# Side-chain replacements in an antibody against a LytTr domain

The target was a LytTr DNA-binding domain-containing protein from Spirosomataceae bacterium TFI 002: MKENINITEIMYLEADANYTILHFKSGEKIISGYHLAYHEQQLAEQILLVRPNRKYAVNIDFISECKQDVLRVNQLKIPISRRRKETVRILISKYQVA

Starting antibody Fv, with heavy and light chains each numbered sequentially: VH: QVQLVESGGGLVQPGRSLRLSCAASGFTFGDYTMHWVRQVPGKGLEWVSGIGYFRNTKVYADFVKGRFTIARDNAKNSLFLQMNSLRAEDTALYYCAKVLRVFGGAVNALDVWGQGTTVTVSS VL: AIQMTQSPSSLSASVGDRVTITCRTSQTGGSSLNWYQQKPGKAPKLLIYDTSKLHSGVPSRFSGSGYGTDFTLTISSLQPEDFATYFCQQNLNNLLAFGQGTKVEIK

Co-folded model of the target and the binder:
Amino acid sequence: MKENINITEIMYLEADANYTILHFKSGEKIISGYHLAYHEQQLAEQILLVRPNRKYAVNIDFISECKQDVLRVNQLKIPISRRRKETVRILISKYQVA
Amino acid sequence: QVQLVESGGGLVQPGRSLRLSCAASGFTFGDYTMHWVRQVPGKGLEWVSGIGYFRNTKVYADFVKGRFTIARDNAKNSLFLQMNSLRAEDTALYYCAKVLRVFGGAVNALDVWGQGTTVTVSS
Amino acid sequence: AIQMTQSPSSLSASVGDRVTITCRTSQTGGSSLNWYQQKPGKAPKLLIYDTSKLHSGVPSRFSGSGYGTDFTLTISSLQPEDFATYFCQQNLNNLLAFGQGTKVEIK
Repeated sequence: MKENINITEIMYLEADANYTILHFKSGEKIISGYHLAYHEQQLAEQILLVRPNRKYAVNIDFISECKQDVLRVNQLKIPISRRRKETVRILISKYQVA
Repeated sequence: QVQLVESGGGLVQPGRSLRLSCAASGFTFGDYTMHWVRQVPGKGLEWVSGIGYFRNTKVYADFVKGRFTIARDNAKNSLFLQMNSLRAEDTALYYCAKVLRVFGGAVNALDVWGQGTTVTVSS
Repeated sequence: AIQMTQSPSSLSASVGDRVTITCRTSQTGGSSLNWYQQKPGKAPKLLIYDTSKLHSGVPSRFSGSGYGTDFTLTISSLQPEDFATYFCQQNLNNLLAFGQGTKVEIK
């Protein structure tokens, strides 16, 4: 990650076949040749990433809505896989907006 | 109401240690990133250290790295700064401050500050 | 490390004046910059967060703008209670930096 990039402004990561797309608050995208799990590990000390399914890892600070089976990030609706529902609900329940 | 109260400042000799405390009330302390910021009277603000809320990740300004340690005890709603190997240039008013949490990501804006506690490092 | 320079370092103004303070930062990727007001003997008070968003309880005469490396705090009509020192602040991840401050004095 370039030193000029504010990692805390990453909204979500998206797995795409051979690479990961990092989506930023600004609308900027960065395409990485590393898998999603690699970025999860590298970013874990700086941002809280929630895994609703295998395709997405979402920065909890950008989740605008969490319904039974769906997370919302801006206009994007991300389904929560059945086996991940409880873990996601626990993480979201701890989230508070001042 | 939301309040931060610093304590533990005082007069110490160079090379000695001092431990600052910050008591928090009126909010769920464990849910917020916290920072220490210092100020020499009549001078600017200088960031010292921060501690995250989720993994308690600790970050430090270069000028205090290896000498200062930030810590938190969420059960006691308390933030700490252990200051070792103190130098004359560490003389300042030390504030603790709470990060504002809003939708749209981490802006690291400090919305609540304590009154500060004075550290004087002098022979 | 983030390098931040405020302009001017001080200014004198009269009640009712429009006051503009600028902050230049070395961080090109940061869209978030915050502004604080500090009166003598008091802790800083948050005015503007995320470049342009007014913090709760802050009068609408305060506004913030900026893009890239150049940011501005504007007071549209200076009031007696606005004579203070103003600081900009930015982060690179969890690291913070403050500008050196701008003192606004009564003319």

All structures and effects on binding described here were computed predictions, not measurements.

Trial 1. Heavy G105->W replaced a CDR-H3 glycine that grazed target D61 and F62. It was predicted to be very harmful. No reliable binding pose emerged, probably because the loop lay too close to the target to admit an indole ring.

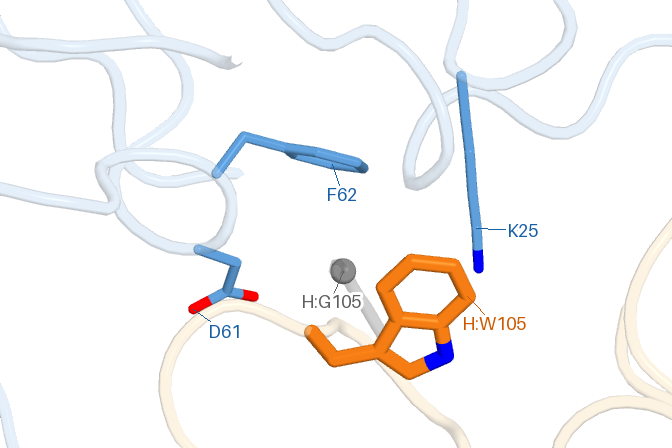
Heavy G105->W overlaid on the parent's pose near target K25, D61 and F62, with the old side chain gray, the new one orange and target residues blue. Here and below, any dashes link polar atoms that lie close in one sampled model; the discussion ignores those that don't recur across predictions.

Trial 2. Heavy V99->W changed a residue without steady target contact, while light L92->F changed one resting on target N4. The pair was expected to reduce affinity sharply. The complex could not be modelled with confidence, and neither replacement could be blamed individually.

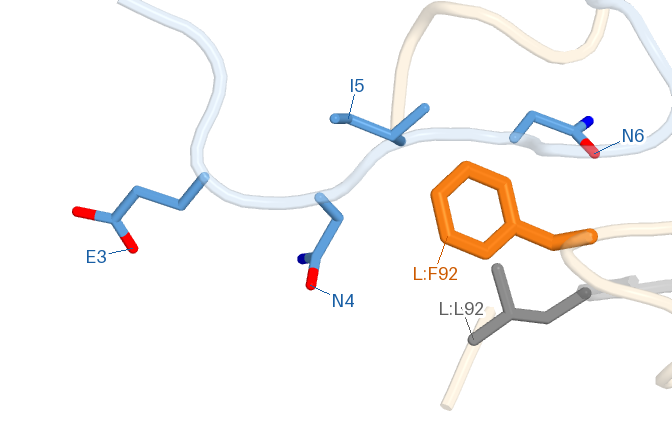
Light L92->F beside target E3, N4, I5 and N6.

Trial 3. Heavy Y32->H, at a position lacking steady contact, accompanied heavy F103->Y, whose original ring packed against target F62 and S64. Together they were computed to be unfavorable. The antibody bound in a different pose, with heavy Y103 among target M1, L22, H39, Q42 and L43 and hydrogen-bonded to H39. The added hydroxyl may have suited the original site poorly, although its effect was not isolated.

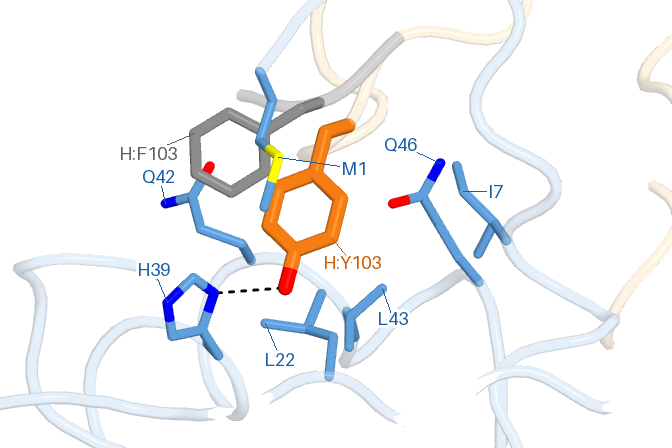
Heavy F103->Y near target L22, H39, Q42 and L43, with the parent overlaid on the new pose.

Trial 4. Light N93->K removed a CDR-L3 asparagine that lay against target N6 and I7 and hydrogen-bonded to the backbone of I7 and T8. The replacement was predicted to destabilize the complex severely, and no dependable pose remained. A long, charged lysine presumably could not reproduce the short amide's pairing with the target main chain.

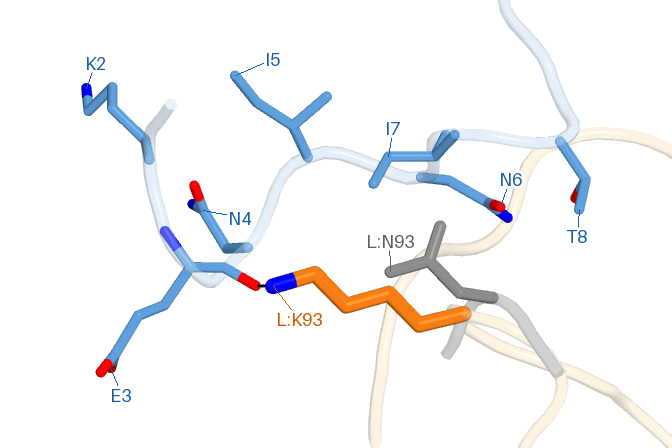
Light N93->K beside target residues K2 through T8.

Trial 5. Light S32->R enlarged a CDR-L1 residue that only brushed target E9. Binding was predicted to be greatly impaired, and the antibody's placement became uncertain. Arginine might have paired with the glutamate, but its bulk perhaps outweighed any attraction.

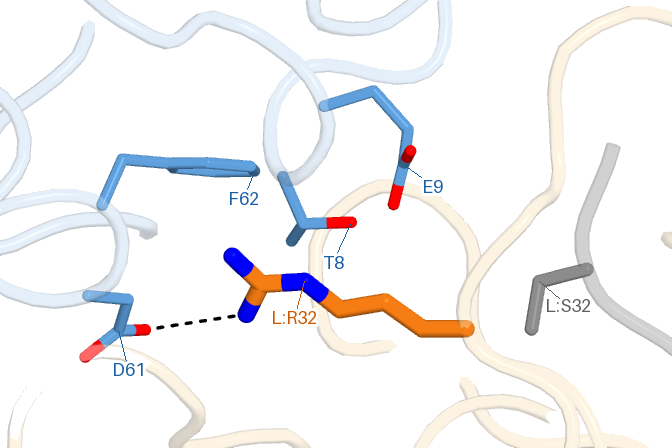
Light S32->R near target T8, E9, D61 and F62.

Trial 6. Heavy Y53->W, heavy G105->I and light S31->T altered residues in marginal contact with target I60 and D61, D61 and F62, and E9, respectively. The combination was computed to be highly unfavorable and gave no trustworthy pose. Crowding at heavy 105 would agree with trial 1, though the other replacements could have contributed.

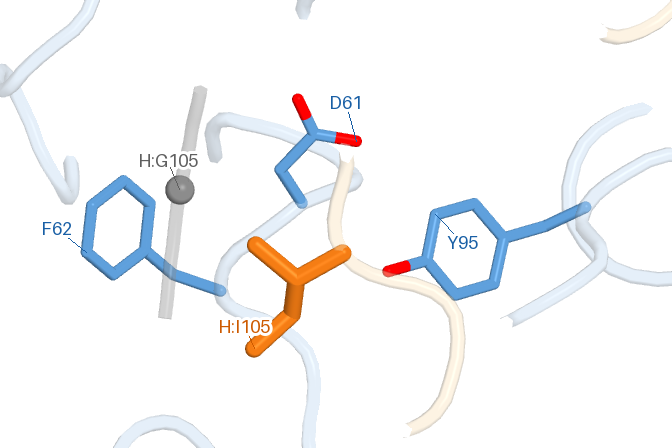
Heavy G105->I overlaid on the parent's pose near target D61, F62 and Y95.

Trial 7. Heavy F103->R was combined with light N91->E and light L92->F. The old residues had, respectively, packed against target F62 and S64, made a backbone hydrogen bond to target N6, and touched target N4. The set was expected to enhance affinity and became the parent. Heavy R103 lay along target S64, Q96 and A98 and hydrogen-bonded to the V97 backbone. Light E91 bonded to target T8 despite the like charge of nearby E9, and light F92 spread over target N4, I5 and N6. Elsewhere, heavy Y53 gained a bond to target D61, while heavy G104 exchanged its bond to target K25 for one to I63. Broader packing and new polar pairings plausibly shared the credit.

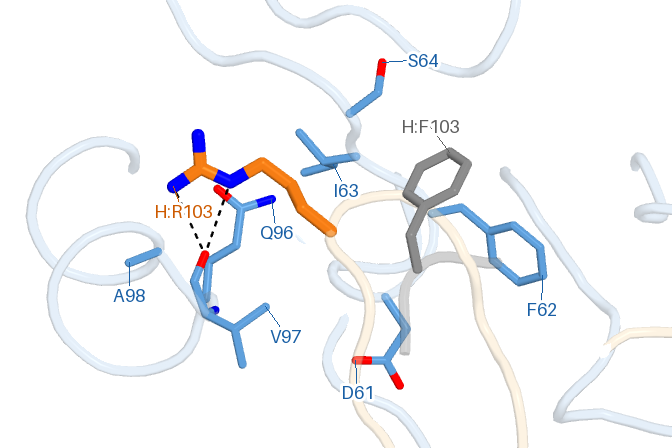
Heavy F103->R near target F62, S64, Q96, V97 and A98.

Trial 8. Heavy F54->D removed a CDR-H2 ring seated on target I47, L48 and Y95. A large loss of affinity was predicted, with no credible pose. Aspartate likely both uncovered this hydrophobic patch and placed a charge where it lacked a partner.

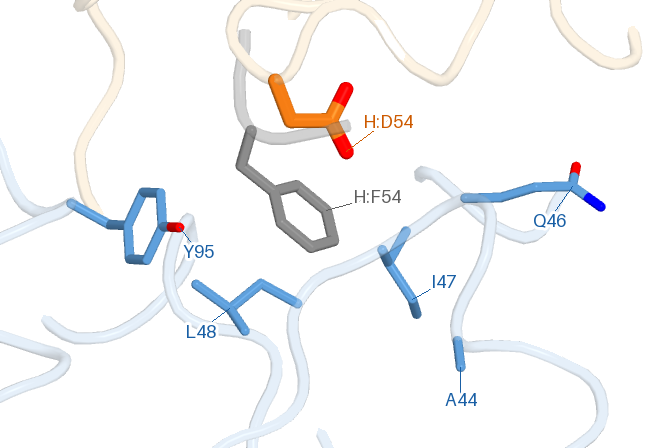
Heavy F54->D overlaid on the parent's pose near target I47, L48 and Y95.

Trial 9. Heavy G104->M added a side chain to a glycine whose backbone bonded to that of target I63. This was predicted to impair binding. Methionine reached target S64, but the backbone bond disappeared and heavy R103 lost its packing on target S64 and A98. The new side chain apparently displaced its neighbor.

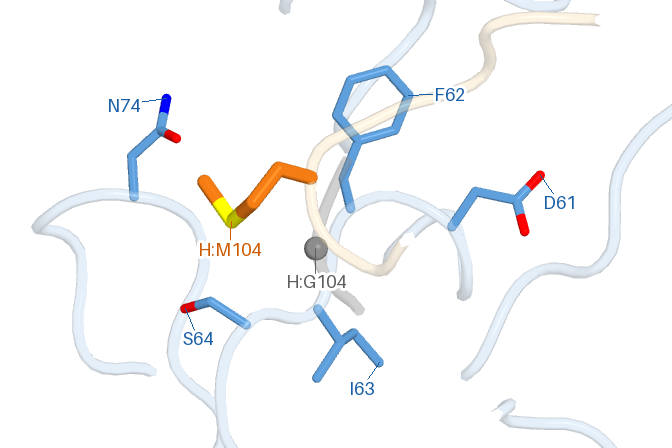
Heavy G104->M near target F62, I63 and S64.

Trial 10. Heavy R55->G removed an arginine that bonded to the target A44 backbone and rested on E45, while heavy V99->W enlarged a residue with no steady contact. The pair was predicted to be strongly destabilizing, and no pose could be trusted. Tryptophan at heavy 99, shared with trial 2, may have disturbed CDR-H3, but the lost arginine contacts could also have mattered.

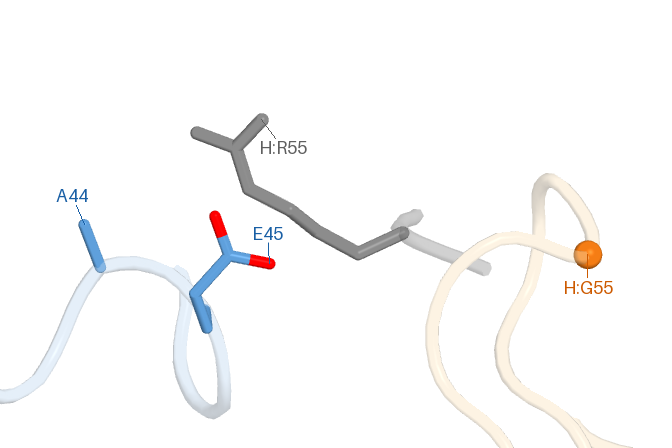
Heavy R55->G overlaid on the parent's pose beside target A44 and E45.

Trial 11. Heavy R103->Y replaced the arginine that lay along target S64, Q96 and A98 and bonded to the V97 backbone. The change was computed to be very unfavorable, leaving the pose unresolved. A rigid phenol probably could not follow the path of the flexible arginine in this parent.

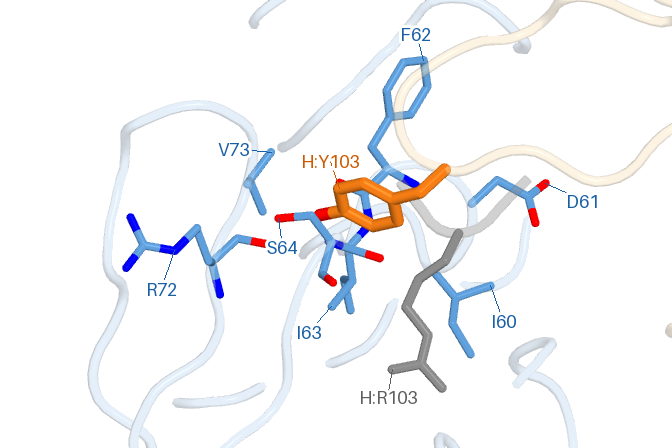
Heavy R103->Y overlaid on the parent's pose near target D61, F62, I63 and S64.

Trial 12. Heavy G52->L added a side chain at a CDR-H2 position with no steady target contact. It was predicted to improve binding greatly, and the variant became the parent. Leucine packed against target Q46, as heavy F54 now did too. Heavy R55 regained packing on target A44, lost in trial 7, and heavy T57 gained a hydrogen bond to target E45. The leucine seemed to fill a gap and settle the surrounding loop.

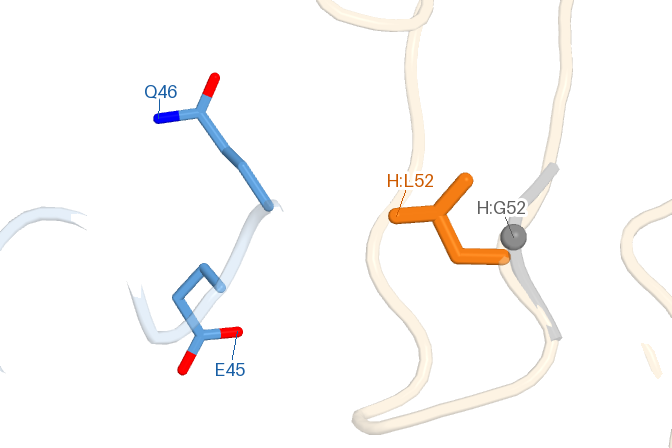
Heavy G52->L beside target E45 and Q46.

Trial 13. Heavy T57->G removed a threonine that packed on target E45 and hydrogen-bonded to its side chain and backbone. The replacement was predicted to be harmless, with no gain, so the parent was kept. Glycine scarcely reached target E45, and heavy R55 slipped off target A44. The lost bonds may have been worth little because water could substitute for them.

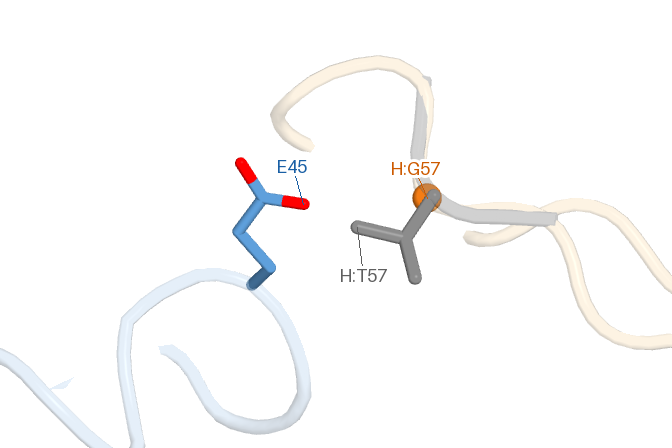
Heavy T57->G beside target E45.

Trial 14. Heavy N108->H and light L95->R changed residues that both lacked steady target contact. The pair was predicted to stabilize the complex and was carried forward as the parent. Heavy H108 packed on target T8, whereas light R95 made no lasting contact. The ring's added surface offered a possible explanation, but an indirect effect of the arginine could not be excluded.

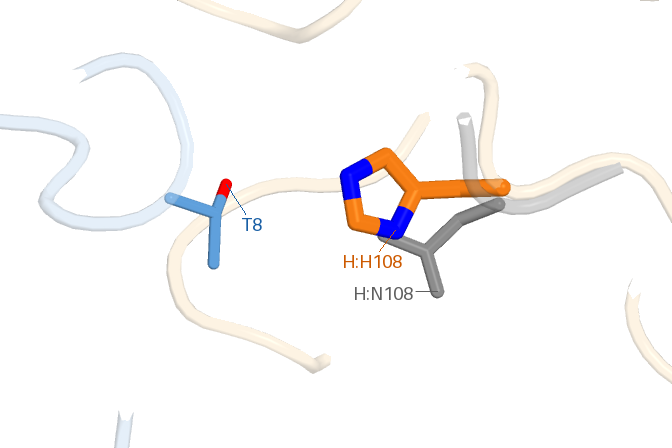
Heavy N108->H beside target T8.

Trial 15. Light G29->S changed a CDR-L1 glycine whose backbone bonded to target N6. Affinity was expected to stay about the same, and the parent stood. Serine kept that bond and added one to the target N4 backbone, perhaps with little net gain over bonding to water.

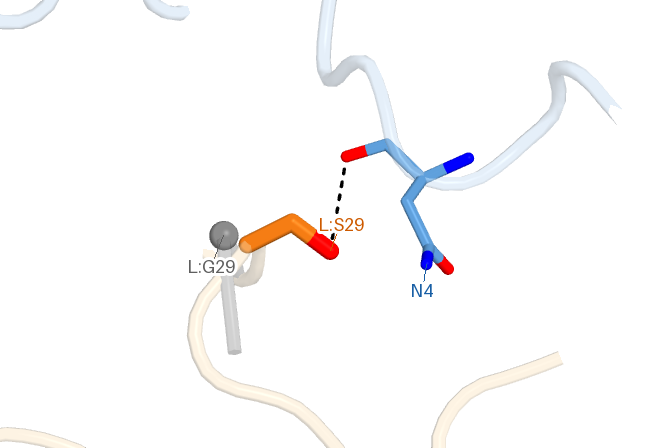
Light G29->S beside target N4.

Trial 16. Heavy D31->L, heavy R103->K and light F92->L were made together. The aspartate had skimmed target K94 and V97, the arginine now packed only on target S64, and the phenylalanine covered target N4, I5 and N6. The set was computed to be neutral and was not adopted. Heavy L31 packed on target Y95 and V97, heavy K103 retained target S64, and light L92 lost target I5. Light Q27 and T28 also reached target N4 and M1, respectively. Gains and losses may have cancelled.

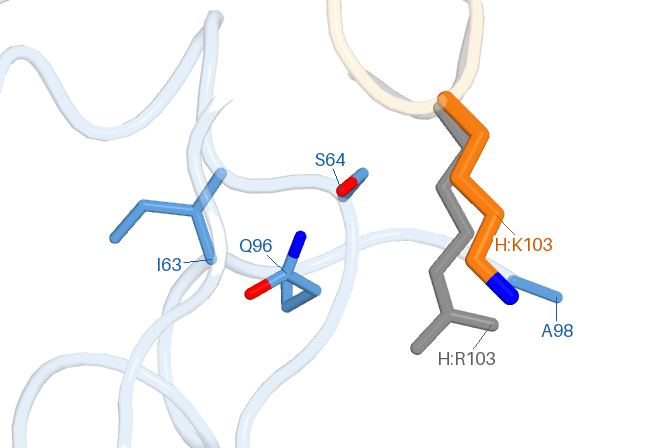
Heavy R103->K near target I63, S64, Q96 and A98.

Trial 17. Heavy R101->Y replaced an arginine that formed a salt bridge with target D61, bonded to the Y95 backbone and touched V97. Light E91->M replaced a glutamate hydrogen-bonded to target N6 and T8. The pair was predicted to be severely harmful, and no convincing pose was found. Losing polar partners at both sites was the likely cause, though their shares could not be separated.

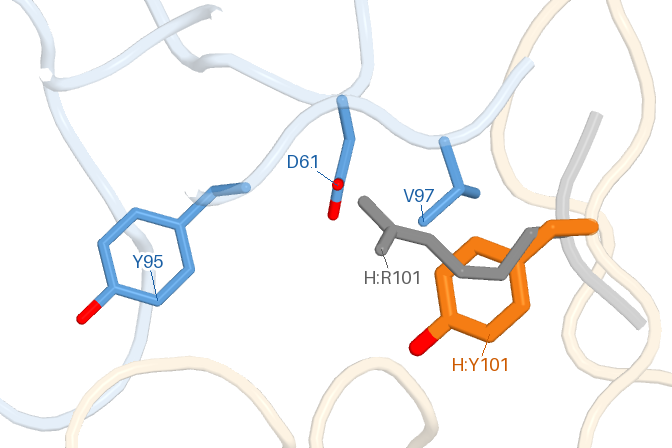
Heavy R101->Y overlaid on the parent's pose near target D61, Y95 and V97.

The best design came from trial 14 and carried heavy G52->L, F103->R and N108->H with light N91->E, L92->F and L95->R. It was predicted to bind far better than the starting antibody, through a confidently modelled interface.

Final sequence: VH: QVQLVESGGGLVQPGRSLRLSCAASGFTFGDYTMHWVRQVPGKGLEWVSGILYFRNTKVYADFVKGRFTIARDNAKNSLFLQMNSLRAEDTALYYCAKVLRVRGGAVHALDVWGQGTTVTVSS VL: AIQMTQSPSSLSASVGDRVTITCRTSQTGGSSLNWYQQKPGKAPKLLIYDTSKLHSGVPSRFSGSGYGTDFTLTISSLQPEDFATYFCQQEFNNRLAFGQGTKVEIK

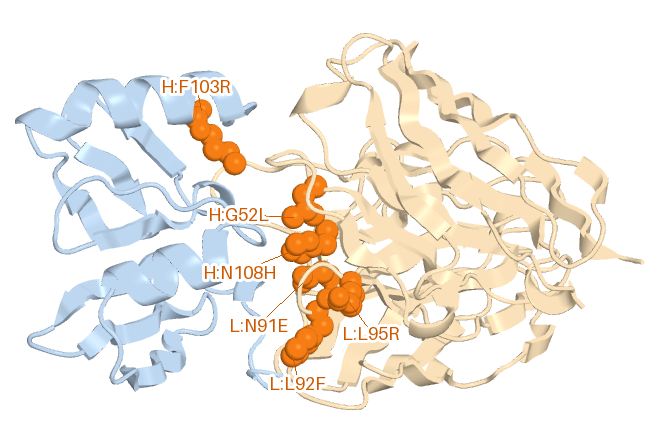
The final complex, with the target pale blue, the antibody pale orange and side chains that differ from the start as orange spheres.

The predictions favored hydrophobic side chains at heavy 52 and 54, with leucine against target Q46 and phenylalanine over Q46, I47, L48 and Y95. Along target N4 to T8, they favored a short amide at light 93 to pair with the backbone. Light E91, light F92 and heavy H108 added hydrogen bonds and packing there, although each was tested only in combination.

Basic residues appeared suited to heavy 101, opposite target D61, and heavy 103, beside target S64, where lysine seemed tolerable. Light D50 paired with target K25 but was never varied. The predictions favored keeping glycine at heavy 104 and 105, and avoiding aspartate at heavy 54, tyrosine at heavy 103, lysine at light 93, arginine at light 32 and, less certainly, tryptophan at heavy 99. Side-chain hydrogen bonds from heavy 57 and light 29 made little predicted difference.